Antibody variants against a bacterial YCII-related domain-containing protein

Our target is a bacterial YCII-related domain-containing protein, or possibly one domain of it: MKFIINVIDDQSNSGRPAEMAEINKFNDQLRVNGQFIFAGGLASPESADVIDNRNDANLSTGKPLFANKENFSGFWLIQAESIDVARKLAFAGSKACNRKVELRPLLG

Our starting binder is an antibody Fv: VH: EVQLVQSGAEVKKPGSSVKVSCKASGYTSTKGINYWVRQAPGQGLEWIGEIVVGNGNTNYNQKFKDRATLTVDKSTSTAYMELSSLRSEDTAVYYCARLEYPEDSDEARHIWGQGTLVTVSS VL: DIQMTQSPSSVSASVGDRVTITCKASQGIFYRYAWYQQKPGKSPKLLIYAGSDLASGVPSRFSDSGSGTDFTLTISSLQPEDFATYFCQQIFEFPFTFGGGTKVEIK

The predicted pose of the binder on its target:
């Protein structure tokens, strides 16, 4: 089963080298267990753009979807045998990056 | 402490195949990644691919995807790299390496083999 | 593929000199890089992995710094055993490419 773990930042943390070392350790643990598919960091919300071209609306906001303190800052794409295993990995990932995360199964 | 001991040097003709072995001696974790790097004479390092020990999943440098095959025999703690359709530009030292996390540690262990010279000539 | 552009390709230096080696990635790699030392006829030796502390047994005269796409390895006071070739590697996305190497030679 595949899952996304969305990383949520409230701008109270910086991406310090020590935090990146913990994230990299978690990524390596995912890899050695065959659970890693992909991971990525996202640019700041100032780089976000909400596009809506339903019915040829041609809308581009130049702004993030959410206008609050919290925003997406990265993600893991993982594979795990069950949601219970994925939830344990999400707890480990949240601890490693010192951020709130959202675990969601992929369709398929 | 773990050591990776690679098979001996080989001389091959163009169009043939080579299979390099990489045996882990000492205590090893069942959770790890074996990967392969080559270095042509006087040149830099080139990543070939990796294999996840526990499940056999592989990731290849696309340059080698159709010619390289990585396998692991868990019963003998031996990793293998087979390279087919050899060319003279495949002449290099081939290194195996291993990333693992010992079960009682959150510190990674990085281990390199001694290298295996493969010479491809007519 | 992520390109790792390493500079300089060589440096001539004396014992006691400060040596700085630079590696530039073609995109952001989020501290997912490694530094290696290689002496002639030997396998590479890991110095720094994935933004963590120095590898076991690596002298404190070695340090790294960097952000985004630009990373440096610094040898604060060069010793005779430091004359070698140094490589960076990105470990962010497959294939895990290496820089071209920097040969540190005696002046």

The site is mostly helical and runs from target Pro17 and Met20, through Asn24, Lys25, Asp28 and Gln29, to Arg31, Val32 and Asn33. Broadly, the light chain covers the first part and the heavy chain the last, and they overlap around target Asp28 and Arg31. Residues are numbered sequentially along each chain, not by an antibody scheme.

All structures and binding effects here are computed rather than measured, so they may be mistaken. We compare each variant with the working design, the best so far, from which it is made.

1. We begin with heavy-chain K31Q + light-chain F96E, and predicted binding is reduced. In the starting design, heavy-chain Lys31 in CDR-H1 rests against target Asn33, and light-chain Phe96 in CDR-L3 against target Arg31. The variant cannot be placed reliably on the target, so we have no new contacts to explain the loss or divide the blame. We keep the starting design.

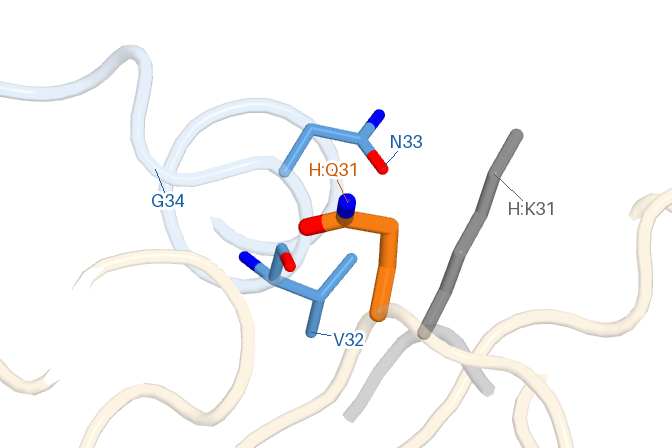
Heavy-chain K31Q beside target Val32, Asn33 and Gly34, with the old side chain in gray, the new one in orange and target residues in blue. These views use one predicted model apiece and draw its polar contacts as dashes; some don't hold up in repeat predictions, and the text doesn't count them.

2. With heavy-chain K31F + light-chain E93I, predicted binding is essentially unchanged. Phenylalanine lies against target Asn33 as the lysine does, while light-chain position 93 in CDR-L3 makes no lasting contact as either glutamate or isoleucine. The more hydrophobic side chains seem to find nothing extra to cover, and neither is kept.

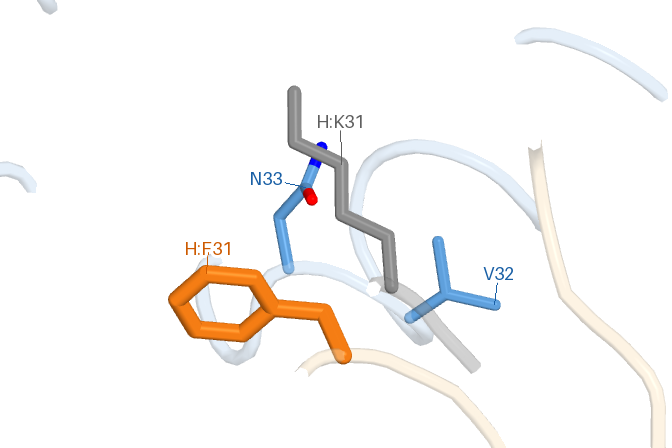
Heavy-chain K31F beside target Val32 and Asn33.

3. Heavy-chain G54V, in CDR-H2, is predicted to strengthen binding. Glycine has no side chain and no persistent contact here, whereas valine reaches target Asn33. A small branched group probably helps by filling space at this end of the site. The change enters the working design.

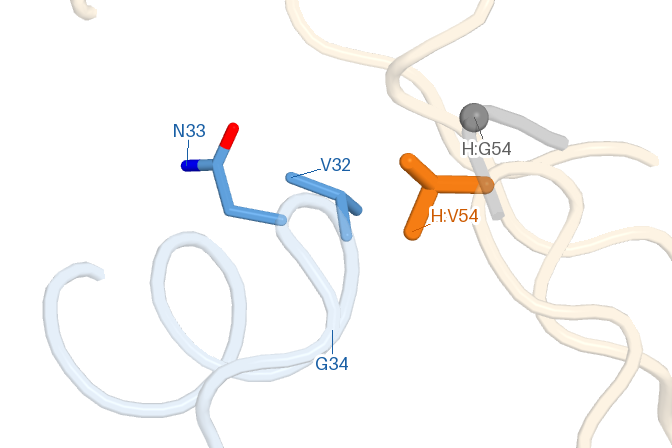
Heavy-chain G54V with target Val32, Asn33 and Gly34.

4. Heavy-chain I33V, in CDR-H1, is predicted to weaken binding. Both side chains sit against target Arg31 and Val32, but valine is a carbon smaller and may fit less snugly. Elsewhere, light-chain Ala50 loses its packing against target Asn24, while light-chain Phe30 and Phe92 pick up target Gly41 and Gly40, respectively, suggesting that the Fv shifts. Isoleucine stays.

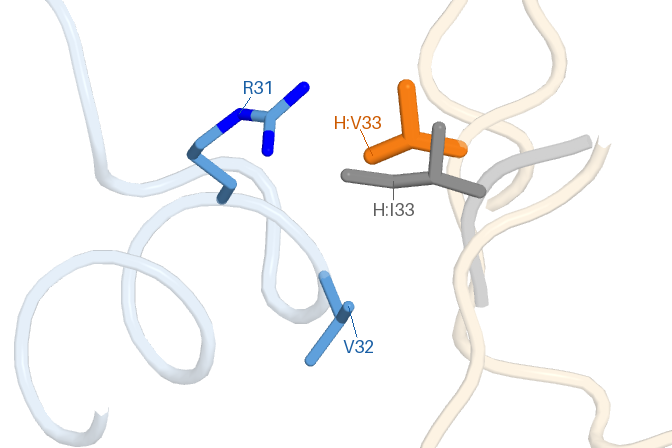
Heavy-chain I33V with target Arg31 and Val32.

5. Next comes heavy-chain G32A + light-chain G51A, and predicted affinity increases. Heavy-chain position 32 in CDR-H1 only grazes target Val32, before and after. Light-chain position 51 in CDR-L2 goes from no regular contact to brushing target Pro17 and Ala21. Such faint contacts explain little, though replacing flexible glycines may steady the loops. We cannot credit either alanine alone, and both are carried forward.

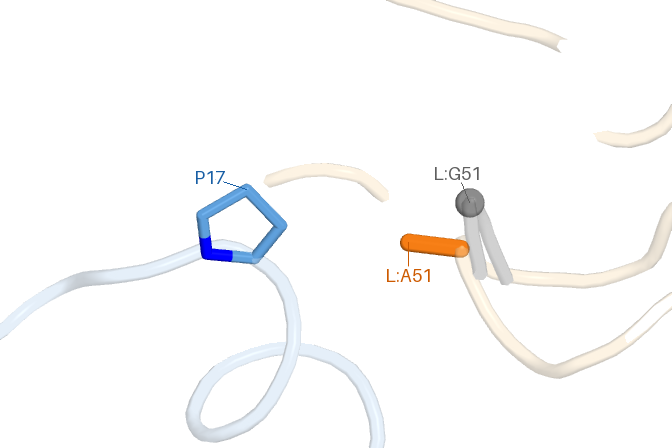
Light-chain G51A near target Pro17.

6. For light-chain Y31N + R32Y, both in CDR-L1, predicted affinity decreases sharply. Light-chain Tyr31 covers target Pro17 and Met20 and makes a backbone hydrogen bond to Asn24; asparagine keeps only the Met20 contact. In the working design, light-chain Arg32 hydrogen-bonds to target Asn24 and forms a salt bridge with Asp28, despite the like charge of target Arg31 nearby. Tyrosine there merely leans on Asn24. Lost polar bonds and lost surface may both contribute, and we take neither change.

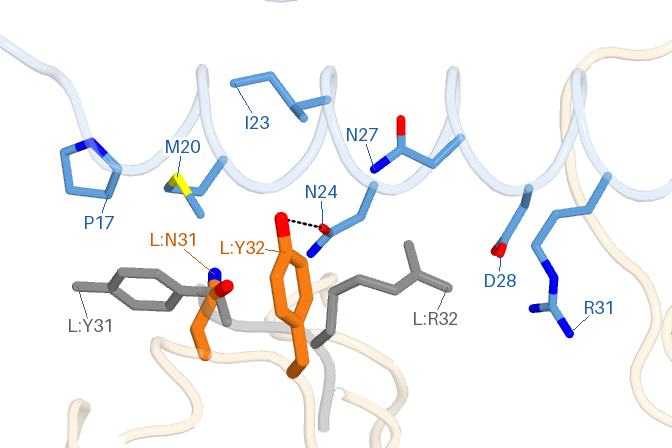
Light-chain Y31N + R32Y among target residues including Pro17, Met20, Asn24, Asp28 and Arg31.

7. Heavy-chain V54T + L99D is expected to reduce affinity greatly. Threonine trades the valine's contact with target Asn33 for a hydrogen bond to the backbone of target Val32. Heavy-chain Leu99, in CDR-H3, lies against target Asp28 and Val32, while aspartate holds neither and may be repelled by Asp28. Heavy-chain Lys31 gains a hydrogen bond to target Asn33, but heavy-chain Tyr101 loses target Gln29. This variant cannot separate the two changes, and both are dropped.

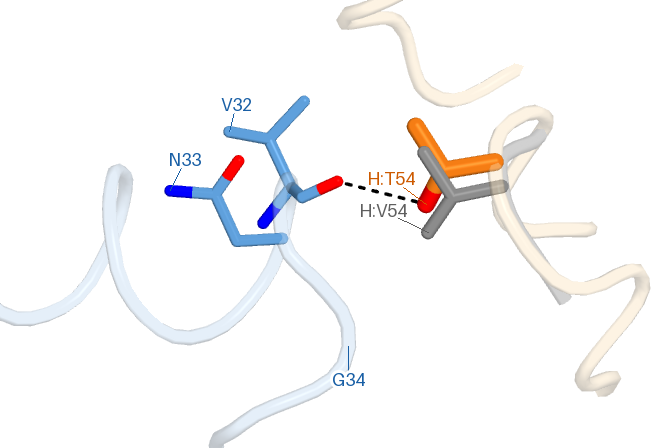
Heavy-chain V54T beside target Val32, Asn33 and Gly34.

8. With heavy-chain Y101P + light-chain R32W, predicted binding is severely reduced. Heavy-chain Tyr101, in CDR-H3, spans target Lys25, Asp28, Gln29 and Val32, and light-chain Arg32 bonds to target Asn24 and Asp28. No trustworthy arrangement emerges for the variant, so we can only reason from chemistry: proline lacks the broad aromatic face and constrains the loop, and tryptophan cannot form a salt bridge. The working design stands.

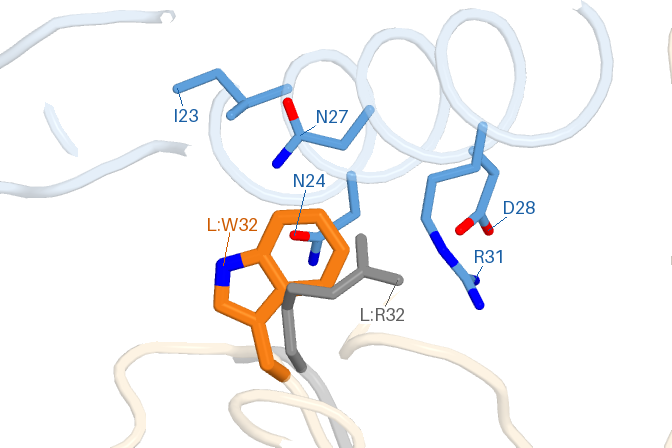
Light-chain R32W, overlaid on the working design's pose, with target Ile23, Asn24, Asn27, Asp28 and Arg31.

9. Light-chain F96Y is predicted to be harmless, with no clear benefit. Phenylalanine sits against target Arg31, whereas tyrosine only skims it. Meanwhile, heavy-chain Asp106 gains packing against target Lys25. The position appears to tolerate an added hydroxyl, but we keep phenylalanine.

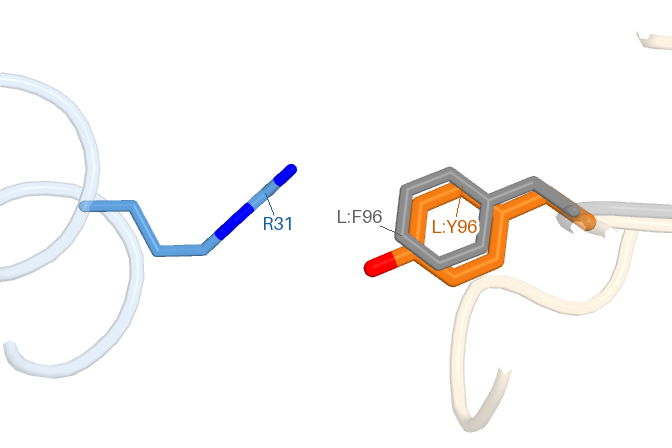
Light-chain F96Y next to target Arg31.

10. Heavy-chain K31Y + light-chain F30S leaves predicted binding about the same. Tyrosine meets target Val32 and Asn33, as the lysine now does. In CDR-L1, light-chain Phe30 rests on target Met20, while serine makes only glancing contact with Met20 and Asn24. Either that ring contributes little or the two changes offset each other. Neither is adopted.

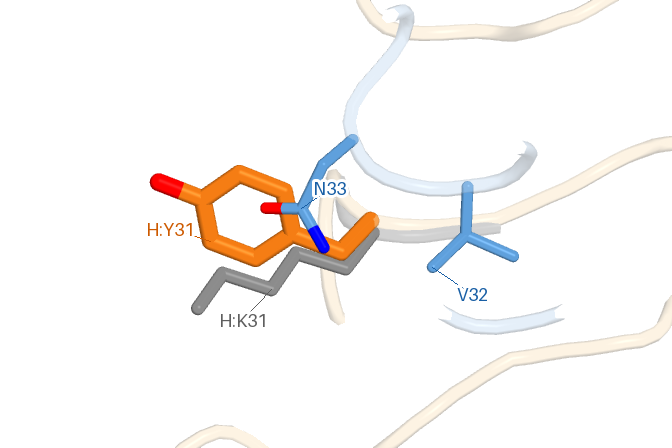
Heavy-chain K31Y with target Val32 and Asn33.

11. Heavy-chain Y101F is expected to enhance affinity. Without its hydroxyl, the ring still spans target Lys25, Asp28, Gln29 and Val32, and heavy-chain Glu107 gains a salt bridge to target Lys25. The ring seems to be what matters, since even polar helix residues offer carbon atoms to pack against. Removing the hydroxyl may make burial easier or let CDR-H3 settle differently. This becomes the working design.

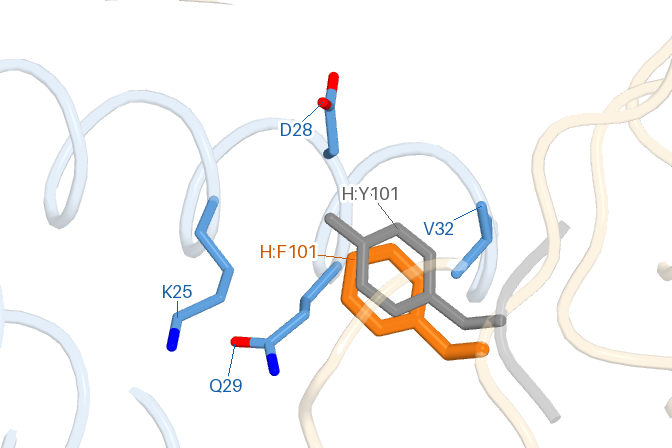
Heavy-chain Y101F with target Lys25, Asp28, Gln29 and Val32.

12. Heavy-chain L99D, now on its own, is predicted to be harmful. Aspartate again gives up the leucine's contacts with target Asp28 and Val32. Heavy-chain Phe101 also stops packing against target Lys25 and Gln29, and the heavy-chain Glu107 salt bridge disappears. New hydrogen bonds to target Asn24, Gln29 and Asn33 apparently do not compensate. An acid near target Asp28 probably unsettles the loop, which could explain part of the loss in variant 7. Leucine remains.

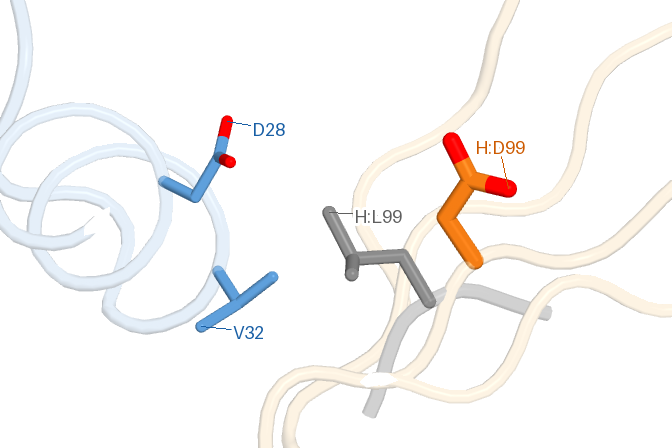
Heavy-chain L99D near target Asp28 and Val32.

13. When heavy-chain E50R + L99F is introduced, predicted affinity decreases steeply. Heavy-chain Glu50, in CDR-H2, forms a salt bridge with target Arg31; arginine reverses the charge and finds no stable partner. Phenylalanine retains the leucine's contacts with target Asp28 and Val32, but the light chain loses its contact with target Pro17 and part of its hold on Asn24. Charge reversal is the likelier cause, though the bulkier ring could contribute. We keep neither.

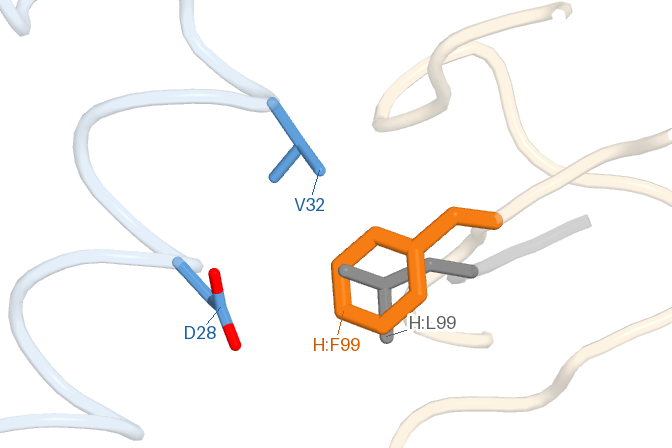
Heavy-chain L99F near target Asp28 and Val32.

14. Light-chain Y31I is predicted to weaken binding. Tyrosine bridges target Pro17 and Met20, while isoleucine reaches only Met20, like the asparagine in variant 6. Aromatic rings stack well against proline, so shape and reach probably matter here beyond hydrophobicity alone. Tyrosine stays.

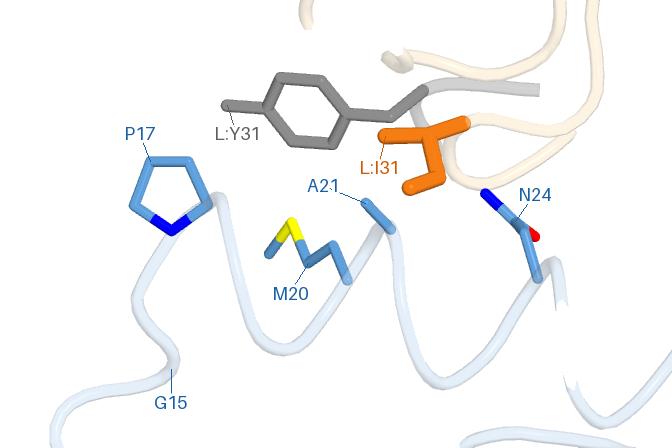
Light-chain Y31I with target Gly15, Pro17, Met20, Ala21 and Asn24.

15. With heavy-chain V52Y, in CDR-H2, predicted binding is reduced. Valine lightly touches target Arg31, Val32 and Gly34, whereas tyrosine brushes only Arg31. Light-chain Arg32 gains a hydrogen bond to the backbone of target Asn24, but light-chain Tyr31 loses target Pro17. The large ring may fit poorly and nudge the Fv out of position. We retain valine.

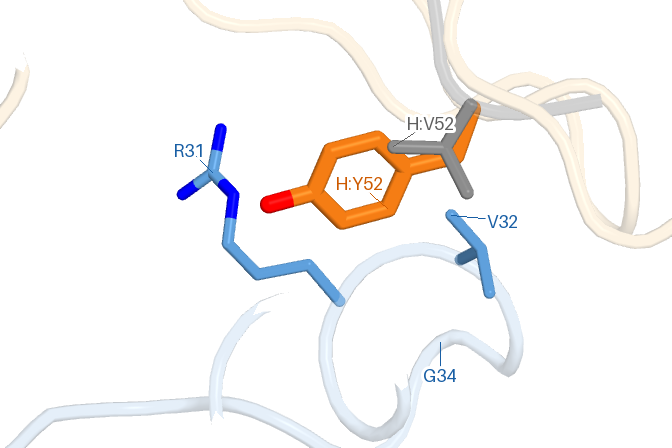
Heavy-chain V52Y beside target Arg31, Val32 and Gly34.

The best design overall is variant 11, which carries heavy-chain G32A + G54V + Y101F and light-chain G51A. Its predicted binding is greatly improved over the start, and we can have moderate confidence in its modelled interface.

Here is its sequence: VH: EVQLVQSGAEVKKPGSSVKVSCKASGYTSTKAINYWVRQAPGQGLEWIGEIVVVNGNTNYNQKFKDRATLTVDKSTSTAYMELSSLRSEDTAVYYCARLEFPEDSDEARHIWGQGTLVTVSS VL: DIQMTQSPSSVSASVGDRVTITCKASQGIFYRYAWYQQKPGKSPKLLIYAASDLASGVPSRFSDSGSGTDFTLTISSLQPEDFATYFCQQIFEFPFTFGGGTKVEIK

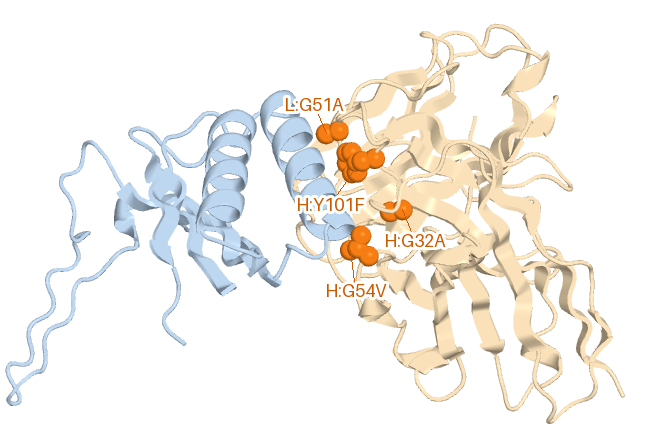
The whole final complex, with the target in pale blue, the binder in pale orange and side chains that differ from the start as orange spheres.

So what does this target want from a binder? Around target Val32, the predictions favor well-fitted hydrophobic side chains from the heavy chain: phenylalanine over tyrosine at 101, leucine at 99 and isoleucine over valine at 33, with valine at 54 reaching target Asn33. At the other end, they favor the ring of light-chain Tyr31 across target Pro17 and Met20. Alanines at heavy-chain 32 and light-chain 51 are favored as a pair.

The predictions also favor complementary charges: heavy-chain Glu50 for target Arg31, heavy-chain Glu107 for target Lys25, and light-chain Arg32 for target Asp28. Hydrogen bonds complete the modelled interface, from light-chain Tyr49 to target Asp28 and from light-chain Arg32 and the backbone of light-chain Ala50 to target Asn24. Heavy-chain 31 appears to accept aromatic rings, and light-chain 96 accepts tyrosine, without predicted gain.

The predictions argue against aspartate at heavy-chain 99, a bulky ring at heavy-chain 52, and smaller side chains at heavy-chain 33 or light-chain 31. On the evidence of paired changes only, they also discourage reversing the charge at heavy-chain 50, putting proline at heavy-chain 101, or trading light-chain Arg32 for an aromatic residue.